# Side-chain swaps in an antibody against RelE/StbE

Our target was the mRNA interferase RelE/StbE from Pasteurellaceae.

Target sequence: MTYSLVLSSTFTKMFKRIDIRQGERILAFLLDNIDGCEDPRAHGKQLKGELRDKWSYRIGDYRVLASIDDGVVTVTATEVDHRKQVYKRR

Starting antibody Fv, numbered sequentially along each chain: VH: EVQLVQSGAEVKKPGESLNISCKASGYNFTKNTTAWVRQLPGKGLEWMGIIYPEVGFIRYSPSFQGQVTISADKSISTAYLQWRSLKASDSAVYYCARRLRREKALDLWGRGTLVTVSS VL: QSVLTQPPSVSGAPGQRVTISCAGSSSNLGDDTKVYWYQQLPGTAPKLLIYGNDKRPSGVPDRFSGSKSGTSASLAITGLQAEDEADYYCQSYDGSLSLNLVFGTGTKVTVL

Modelled complex:
Amino acid sequence: MTYSLVLSSTFTKMFKRIDIRQGERILAFLLDNIDGCEDPRAHGKQLKGELRDKWSYRIGDYRVLASIDDGVVTVTATEVDHRKQVYKRR
Amino acid sequence: EVQLVQSGAEVKKPGESLNISCKASGYNFTKNTTAWVRQLPGKGLEWMGIIYPEVGFIRYSPSFQGQVTISADKSISTAYLQWRSLKASDSAVYYCARRLRREKALDLWGRGTLVTVSS
Amino acid sequence: QSVLTQPPSVSGAPGQRVTISCAGSSSNLGDDTKVYWYQQLPGTAPKLLIYGNDKRPSGVPDRFSGSKSGTSASLAITGLQAEDEADYYCQSYDGSLSLNLVFGTGTKVTVL
């Protein structure tokens, strides 16, 4: 059983603001490690509090927030930003 | 049918602009990456760049950065390779190829577009 | 941009085994990179022959095999046939990121 990666429109808009070298690292991580993986939770950490339904992946100083849906075997990357910025949203 | 259909051969003069196309069918173009590869007459394959249409990410080979523009139109599953001003040294065959997400192989190639630039 | 080095040509008689080397560096052909091979018949587009160092796509005969060791890779063709006369290219990616592709210099195989 392998998970499919989906990128949200919010992720896509945020990604465009990221420096091209860091963006390349973020995309490579997602495509190489998350898309098609058997255990998307092994690569990240579950968030706490109001974000406890989300997971976070670390790529250097950047974080990708994601939702994992076991029913449709999908990981949706919902947000990406610098670690000091990404957790300030709702 | 899974294929890449490239635009036809071009005969151009130095200084002219050119836009060649690569239309994908039979698979999800937006979710896969597309590479452009140049082959000079009698020479080997040179990677020019790659585009990931879903996020609009483009990586150029350093040798081609600033020399060409790679783009895509997701609504018609088409990738483009563009020149503002052709040189005689741009005479070559240009291939597009799909790169698989997981295997990372260039598993599907267009037939190539022959570009001839002469005075 | 770096390049992978291949011999310009190799030759063999029908039925023989030939090998094509592909030499790189730790950045473009190290432990974490994969090697791909392409066959280009005269006048045609390249075709994927080997992926992931040693795997064959459906339809590629098992007389084609790939291997990788250290910063080198090799393509072997056993039972050489006239239709194997073509150019062969290895390909990897440069650095830690799989989005920066690099091709080998190419090898012409001649069947004697």

Every structure and change in binding here was predicted by computation, and none was confirmed by measurement.

## VH Phe57Tyr + VH Ile58Leu + VL Leu97Ile + VL Asn100Asp

We compared this design with the start, our initial working design, and its predicted binding was worse. VH Phe57 had rested against target Phe15, Ile20, Glu24 and Leu27, whereas tyrosine kept only Phe15 and Ile20. VL residue 97 moved from target Glu24 and Arg25 to Ile20 and Arg21, and the other swapped positions lost their faint contacts.

The antibody shifted, breaking the salt bridge between VH Arg59 and target Glu24. That may have hurt, but we could not blame any one swap.

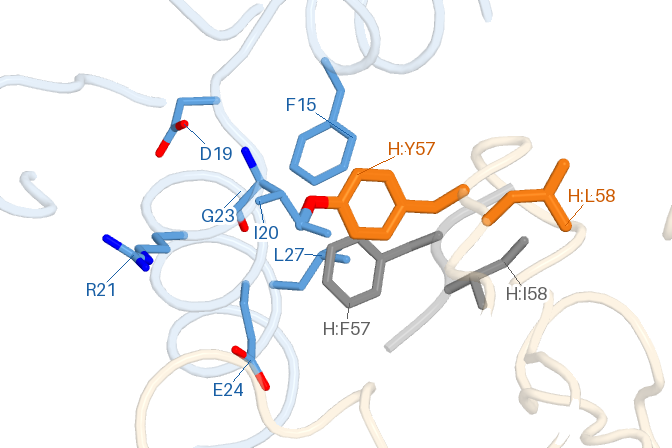
VH Phe57Tyr + VH Ile58Leu near target Phe15, Ile20, Glu24 and Leu27, with old side chains gray, new ones orange and target residues blue. Each close-up shows one of several predicted models, with close polar atoms joined by dashes; some don't hold up in repeat predictions, and the text doesn't count them.

## VH Arg101Glu + VH Lys104Arg + VL Leu99Val

Predicted engagement of the target fell sharply with these swaps. VH Arg101 and VH Lys104 had formed salt bridges with target Asp35 and Asp32, respectively, while VL Leu99 had grazed the target. The new complex could not be modelled reliably. Placing glutamate near aspartate plausibly caused repulsion, though that swap was never tested alone.

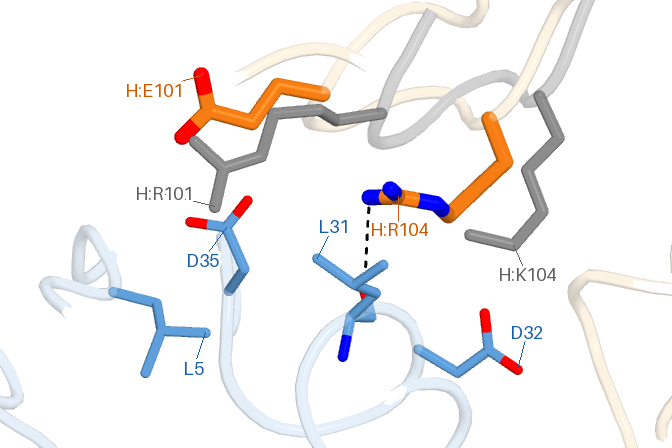
VH Arg101Glu + VH Lys104Arg near target Asp32 and Asp35.

## VL Leu99Val

Checked alone in silico, this swap looked like a downgrade. Leucine had brushed target Glu24 and Leu27, and the shorter valine only grazed Glu24. A side chain already at the limit of its reach apparently could not afford to shrink.

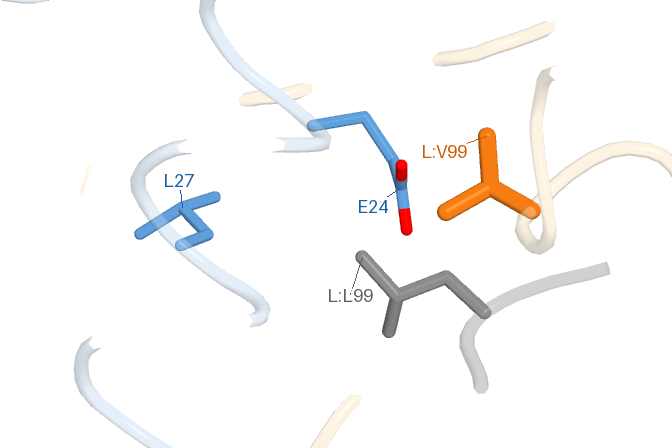
VL Leu99Val beside target Glu24 and Leu27.

## VH Arg101Ile

Set against the working design, still our starting antibody, this design was predicted to bind worse. Isoleucine traded the salt bridge with target Asp35 for nonpolar contact with target Leu31, and VH Tyr52 lost touch with target Leu7. The new packing seemingly fell short of covering those losses.

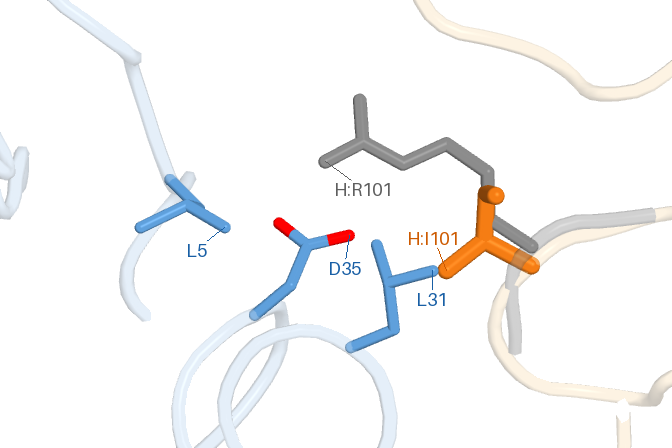
VH Arg101Ile near target Leu5, Leu31 and Asp35.

## VH Arg101Leu

With leucine there instead, predicted engagement stayed about the same. Leucine also exchanged target Asp35 for Leu31. VH Tyr52 again lost target Leu7, and VH Phe57 lost target Ile20.

So the salt bridge appeared replaceable. Leucine branches farther from the backbone than isoleucine and perhaps fitted more easily, but the contacts did not explain the difference. We kept arginine.

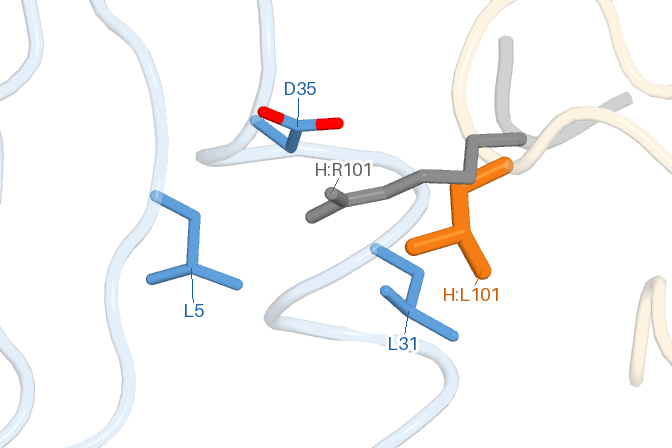
VH Arg101Leu near target Leu5, Leu31 and Asp35.

## VH Val55Thr

In silico, this swap looked like a large downgrade. Valine, in CDR-H2, had nestled against target Phe15 and Leu27, and with threonine no dependable binding arrangement emerged. Threonine has nearly the shape of valine but replaces a methyl with a hydroxyl. Burying that polar group against a greasy surface was the likely cost.

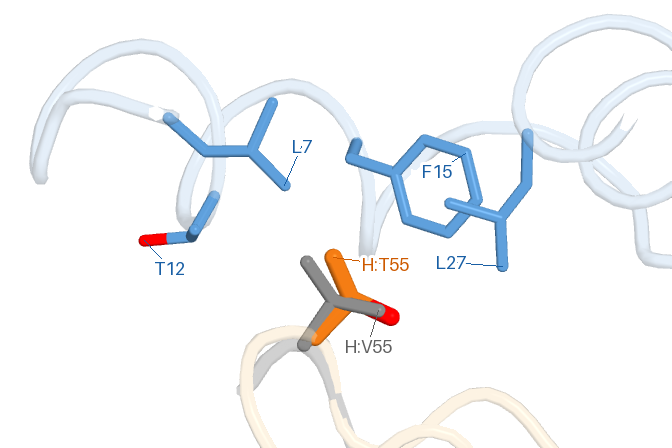
VH Val55Thr among target Leu7, Thr12, Phe15 and Leu27.

## VH Glu54Phe + VH Arg102Lys + VL Asp32Gly + VL Leu97Ser

This design's predicted binding was roughly equivalent to that of the working design, which we retained. VH Glu54 had touched target Leu7, and phenylalanine added Leu5, Leu27 and Leu31. VH residue 102, however, gave up its salt bridge to target Asp35 and its contact with Gly36, and merely skimmed Asp32. VL residue 97 let go of the target, while VL residue 32 had no lasting contact either way.

Gains may have offset losses, although the antibody also docked differently, which blurred the comparison.

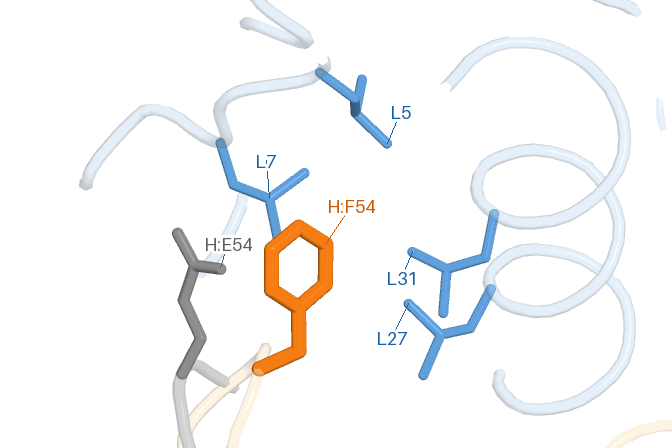
VH Glu54Phe near target Leu5, Leu7, Leu27 and Leu31.

## VH Phe57Ala

Modelled engagement waned with alanine. The ring had spanned target Phe15, Ile20, Glu24 and Leu27, but the remaining methyl reached only Phe15. VL Leu97 also lost target Glu24. This stretch of target seemed to reward broad nonpolar coverage.

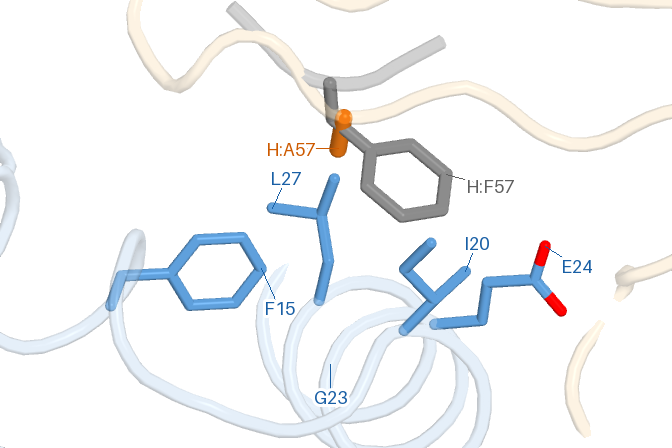
VH Phe57Ala near target Phe15, Ile20, Glu24 and Leu27.

## VL Leu99Phe

Checked computationally, this swap looked like an upgrade. Where leucine had only brushed target Glu24 and Leu27, phenylalanine settled against Leu27, Ala28 and Leu31, although VH Phe57 lost target Ile20.

Recall that valine had fared worse here. Together, those results suggested a gap between CDR-L3 and the target helix that a larger hydrophobic side chain could fill. This became the working design.

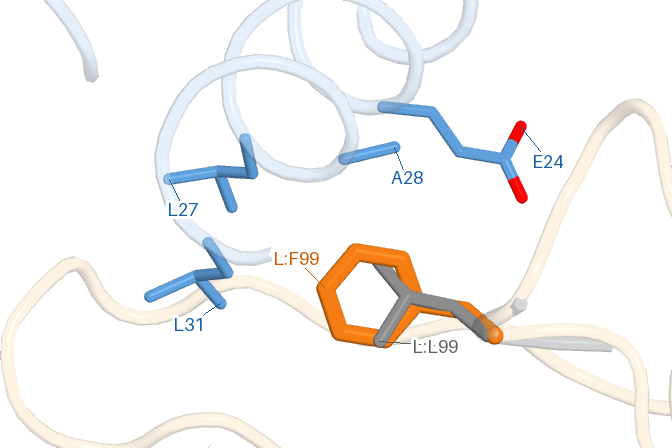
VL Leu99Phe beside target Glu24, Leu27, Ala28 and Leu31.

## VH Phe57Lys

Against the new working design, lysine was predicted to bind far worse. The ring had lain against target Glu24 and Leu27, and its replacement gave no trustworthy structure. You might have expected lysine to pair with that glutamate, but putting a charge into largely nonpolar surroundings, and losing the ring, probably mattered more.

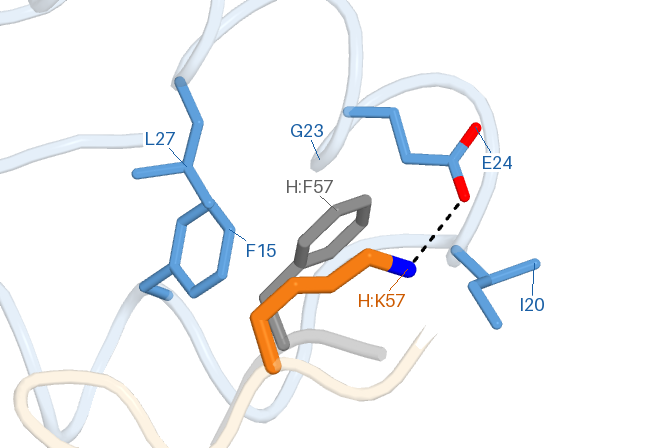
VH Phe57Lys near target Phe15, Glu24 and Leu27.

## VL Leu97Ser

Predicted engagement strengthened with this swap. Leucine had simply leaned on target Glu24, while serine kept that contact and added a hydrogen bond. A small hydrogen-bond donor plausibly suited the carboxylate better. The same serine had made no lasting contact in the earlier, differently docked combination, so its value seemed to depend on context. We carried it forward.

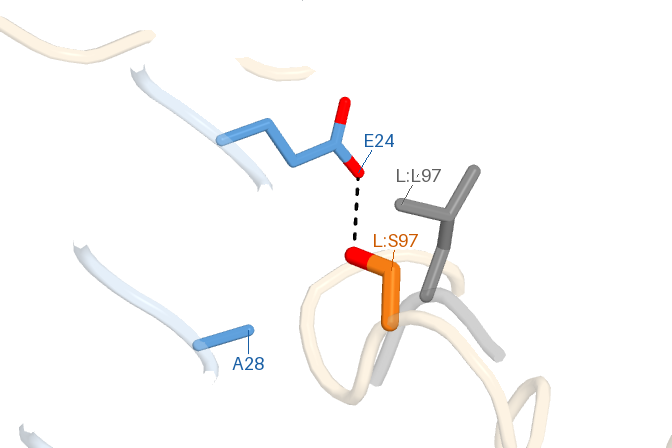
VL Leu97Ser beside target Glu24 and Ala28.

## VH Asn32Arg + VH Thr33Leu + VH Val55Leu + VH Lys104Arg

In silico, this combination looked like a step up. VH residue 32 remained without lasting contact, but VH Leu33 newly reached target Leu31. VH Leu55 kept valine's contacts with target Thr12, Phe15 and Leu27 and added Leu7. VH Arg104 preserved the salt bridge to target Asp32, which VH Arg99 now also paired with. Among the losses, VH Arg102 gave up its bonds to target Ser4 and Asp35.

Fuller hydrophobic packing was a reasonable explanation, though no swap was isolated. All four entered the working design.

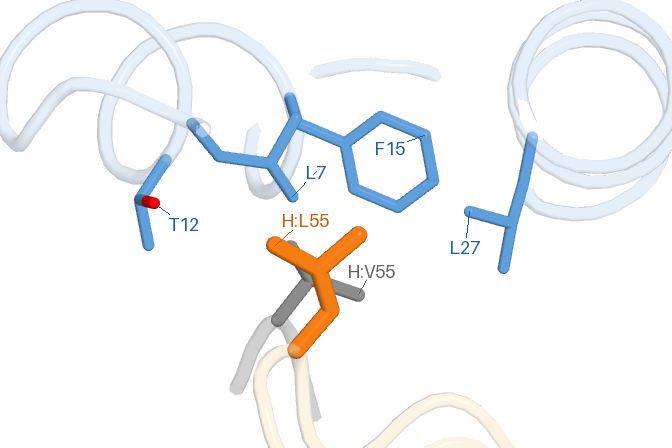
VH Val55Leu among target Leu7, Thr12, Phe15 and Leu27.

## VH Leu33Met + VH Phe57Asn + VH Arg101Asn + VL Phe99Asn

Compared with that working design, this one's computed binding was far worse. VH Asn57 retained only target Leu27 from the ring's broad footprint. VL Asn99 lost target Leu27 and Ala28 and scarcely met Glu24. VH Asn101 touched target Leu31 instead of pairing with Asp35, and VH residue 33 moved from target Leu31 to Leu27. Replacing both rings with small polar groups probably contributed, in line with the earlier single swaps.

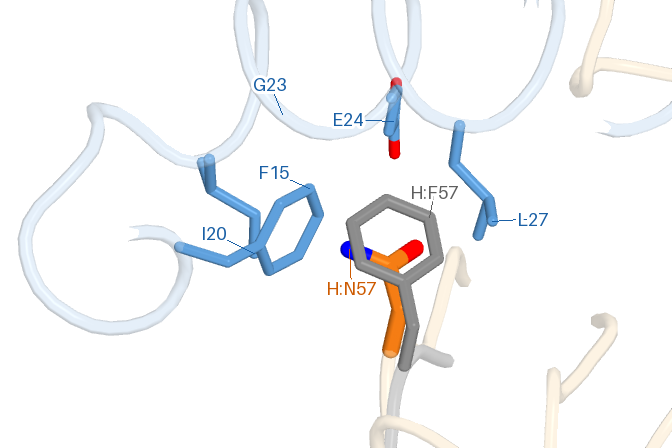
VH Phe57Asn near target Phe15, Ile20, Glu24 and Leu27.

## VH Leu100Ile

Predicted engagement persisted essentially unchanged. Neither side chain at this CDR-H3 position held on to the target, which probably explained the tolerance, though VH Arg59 lost target Ile20. We kept leucine.

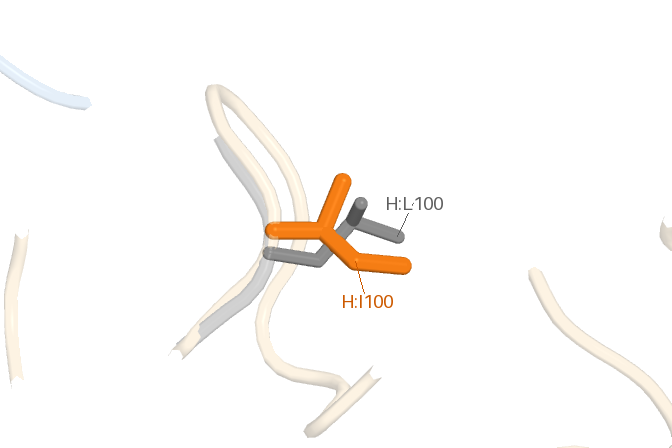
VH Leu100Ile, with no target residue close enough to draw.

## VH Thr30Ala + VH Arg99Leu + VH Ala105Gly

Checked in silico, these swaps looked like an upgrade. VH residues 30 and 105 had no lasting target contact before or after, and leucine at VH 99 removed the salt bridge to target Asp32. Meanwhile, VH Arg102 shifted its packing from target Asp35 and Gly36 to Asp32 and gained a hydrogen bond to the Asp35 backbone.

CDR-H3 may have settled more comfortably, but the contacts did not clearly explain the gain. We kept all three swaps.

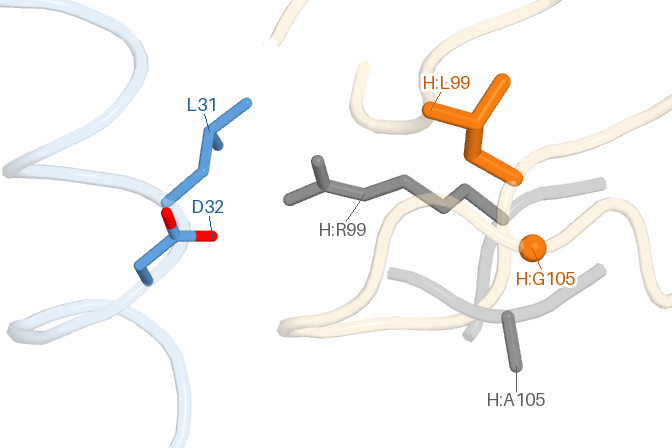
VH Arg99Leu + VH Ala105Gly near target Leu31 and Asp32.

## What the predictions favored

That last design was the best overall, with a confidently modelled interface and far better predicted binding than the start. It carried Thr30Ala + Asn32Arg + Thr33Leu + Val55Leu + Arg99Leu + Lys104Arg + Ala105Gly in VH, and Leu97Ser + Leu99Phe in VL.

Final sequence: VH: EVQLVQSGAEVKKPGESLNISCKASGYNFAKRLTAWVRQLPGKGLEWMGIIYPELGFIRYSPSFQGQVTISADKSISTAYLQWRSLKASDSAVYYCARLLRRERGLDLWGRGTLVTVSS VL: QSVLTQPPSVSGAPGQRVTISCAGSSSNLGDDTKVYWYQQLPGTAPKLLIYGNDKRPSGVPDRFSGSKSGTSASLAITGLQAEDEADYYCQSYDGSSSFNLVFGTGTKVTVL

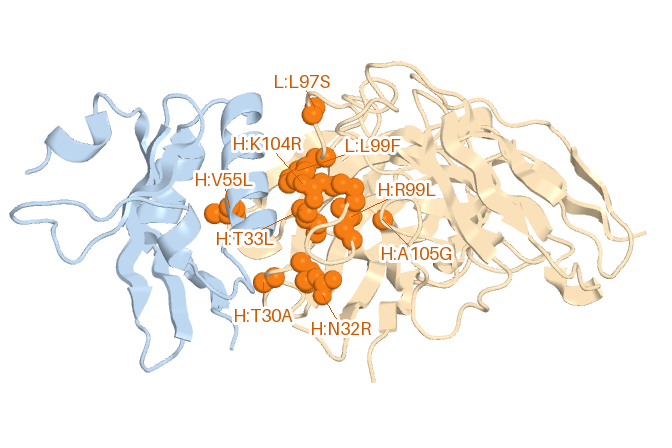
The whole final complex, with the target pale blue, the antibody pale orange and side chains that differ from the start as orange spheres.

So what did this target want? The predictions favored hydrophobic cover over target Leu7, Phe15, Leu27, Ala28 and Leu31. That meant phenylalanine at VH 57 and VL 99 and an aliphatic side chain at VH 55, supported by VH Leu33 and VH Tyr52.

Around that core, the favored designs offered polar partners to the target's acids. VH Arg59 and the hydroxyl of VL Ser97 met target Glu24. Arginines at VH 101, 102 and 104 engaged the region of target Asp32 and Asp35, although leucine was tolerated at VH 101 and not every salt bridge was needed.

The predictions argued against small or charged residues at VH 57, a polar group at VH 55 and a shorter side chain at VL 99. At VH 101, they disfavored isoleucine and, less certainly, a negative charge.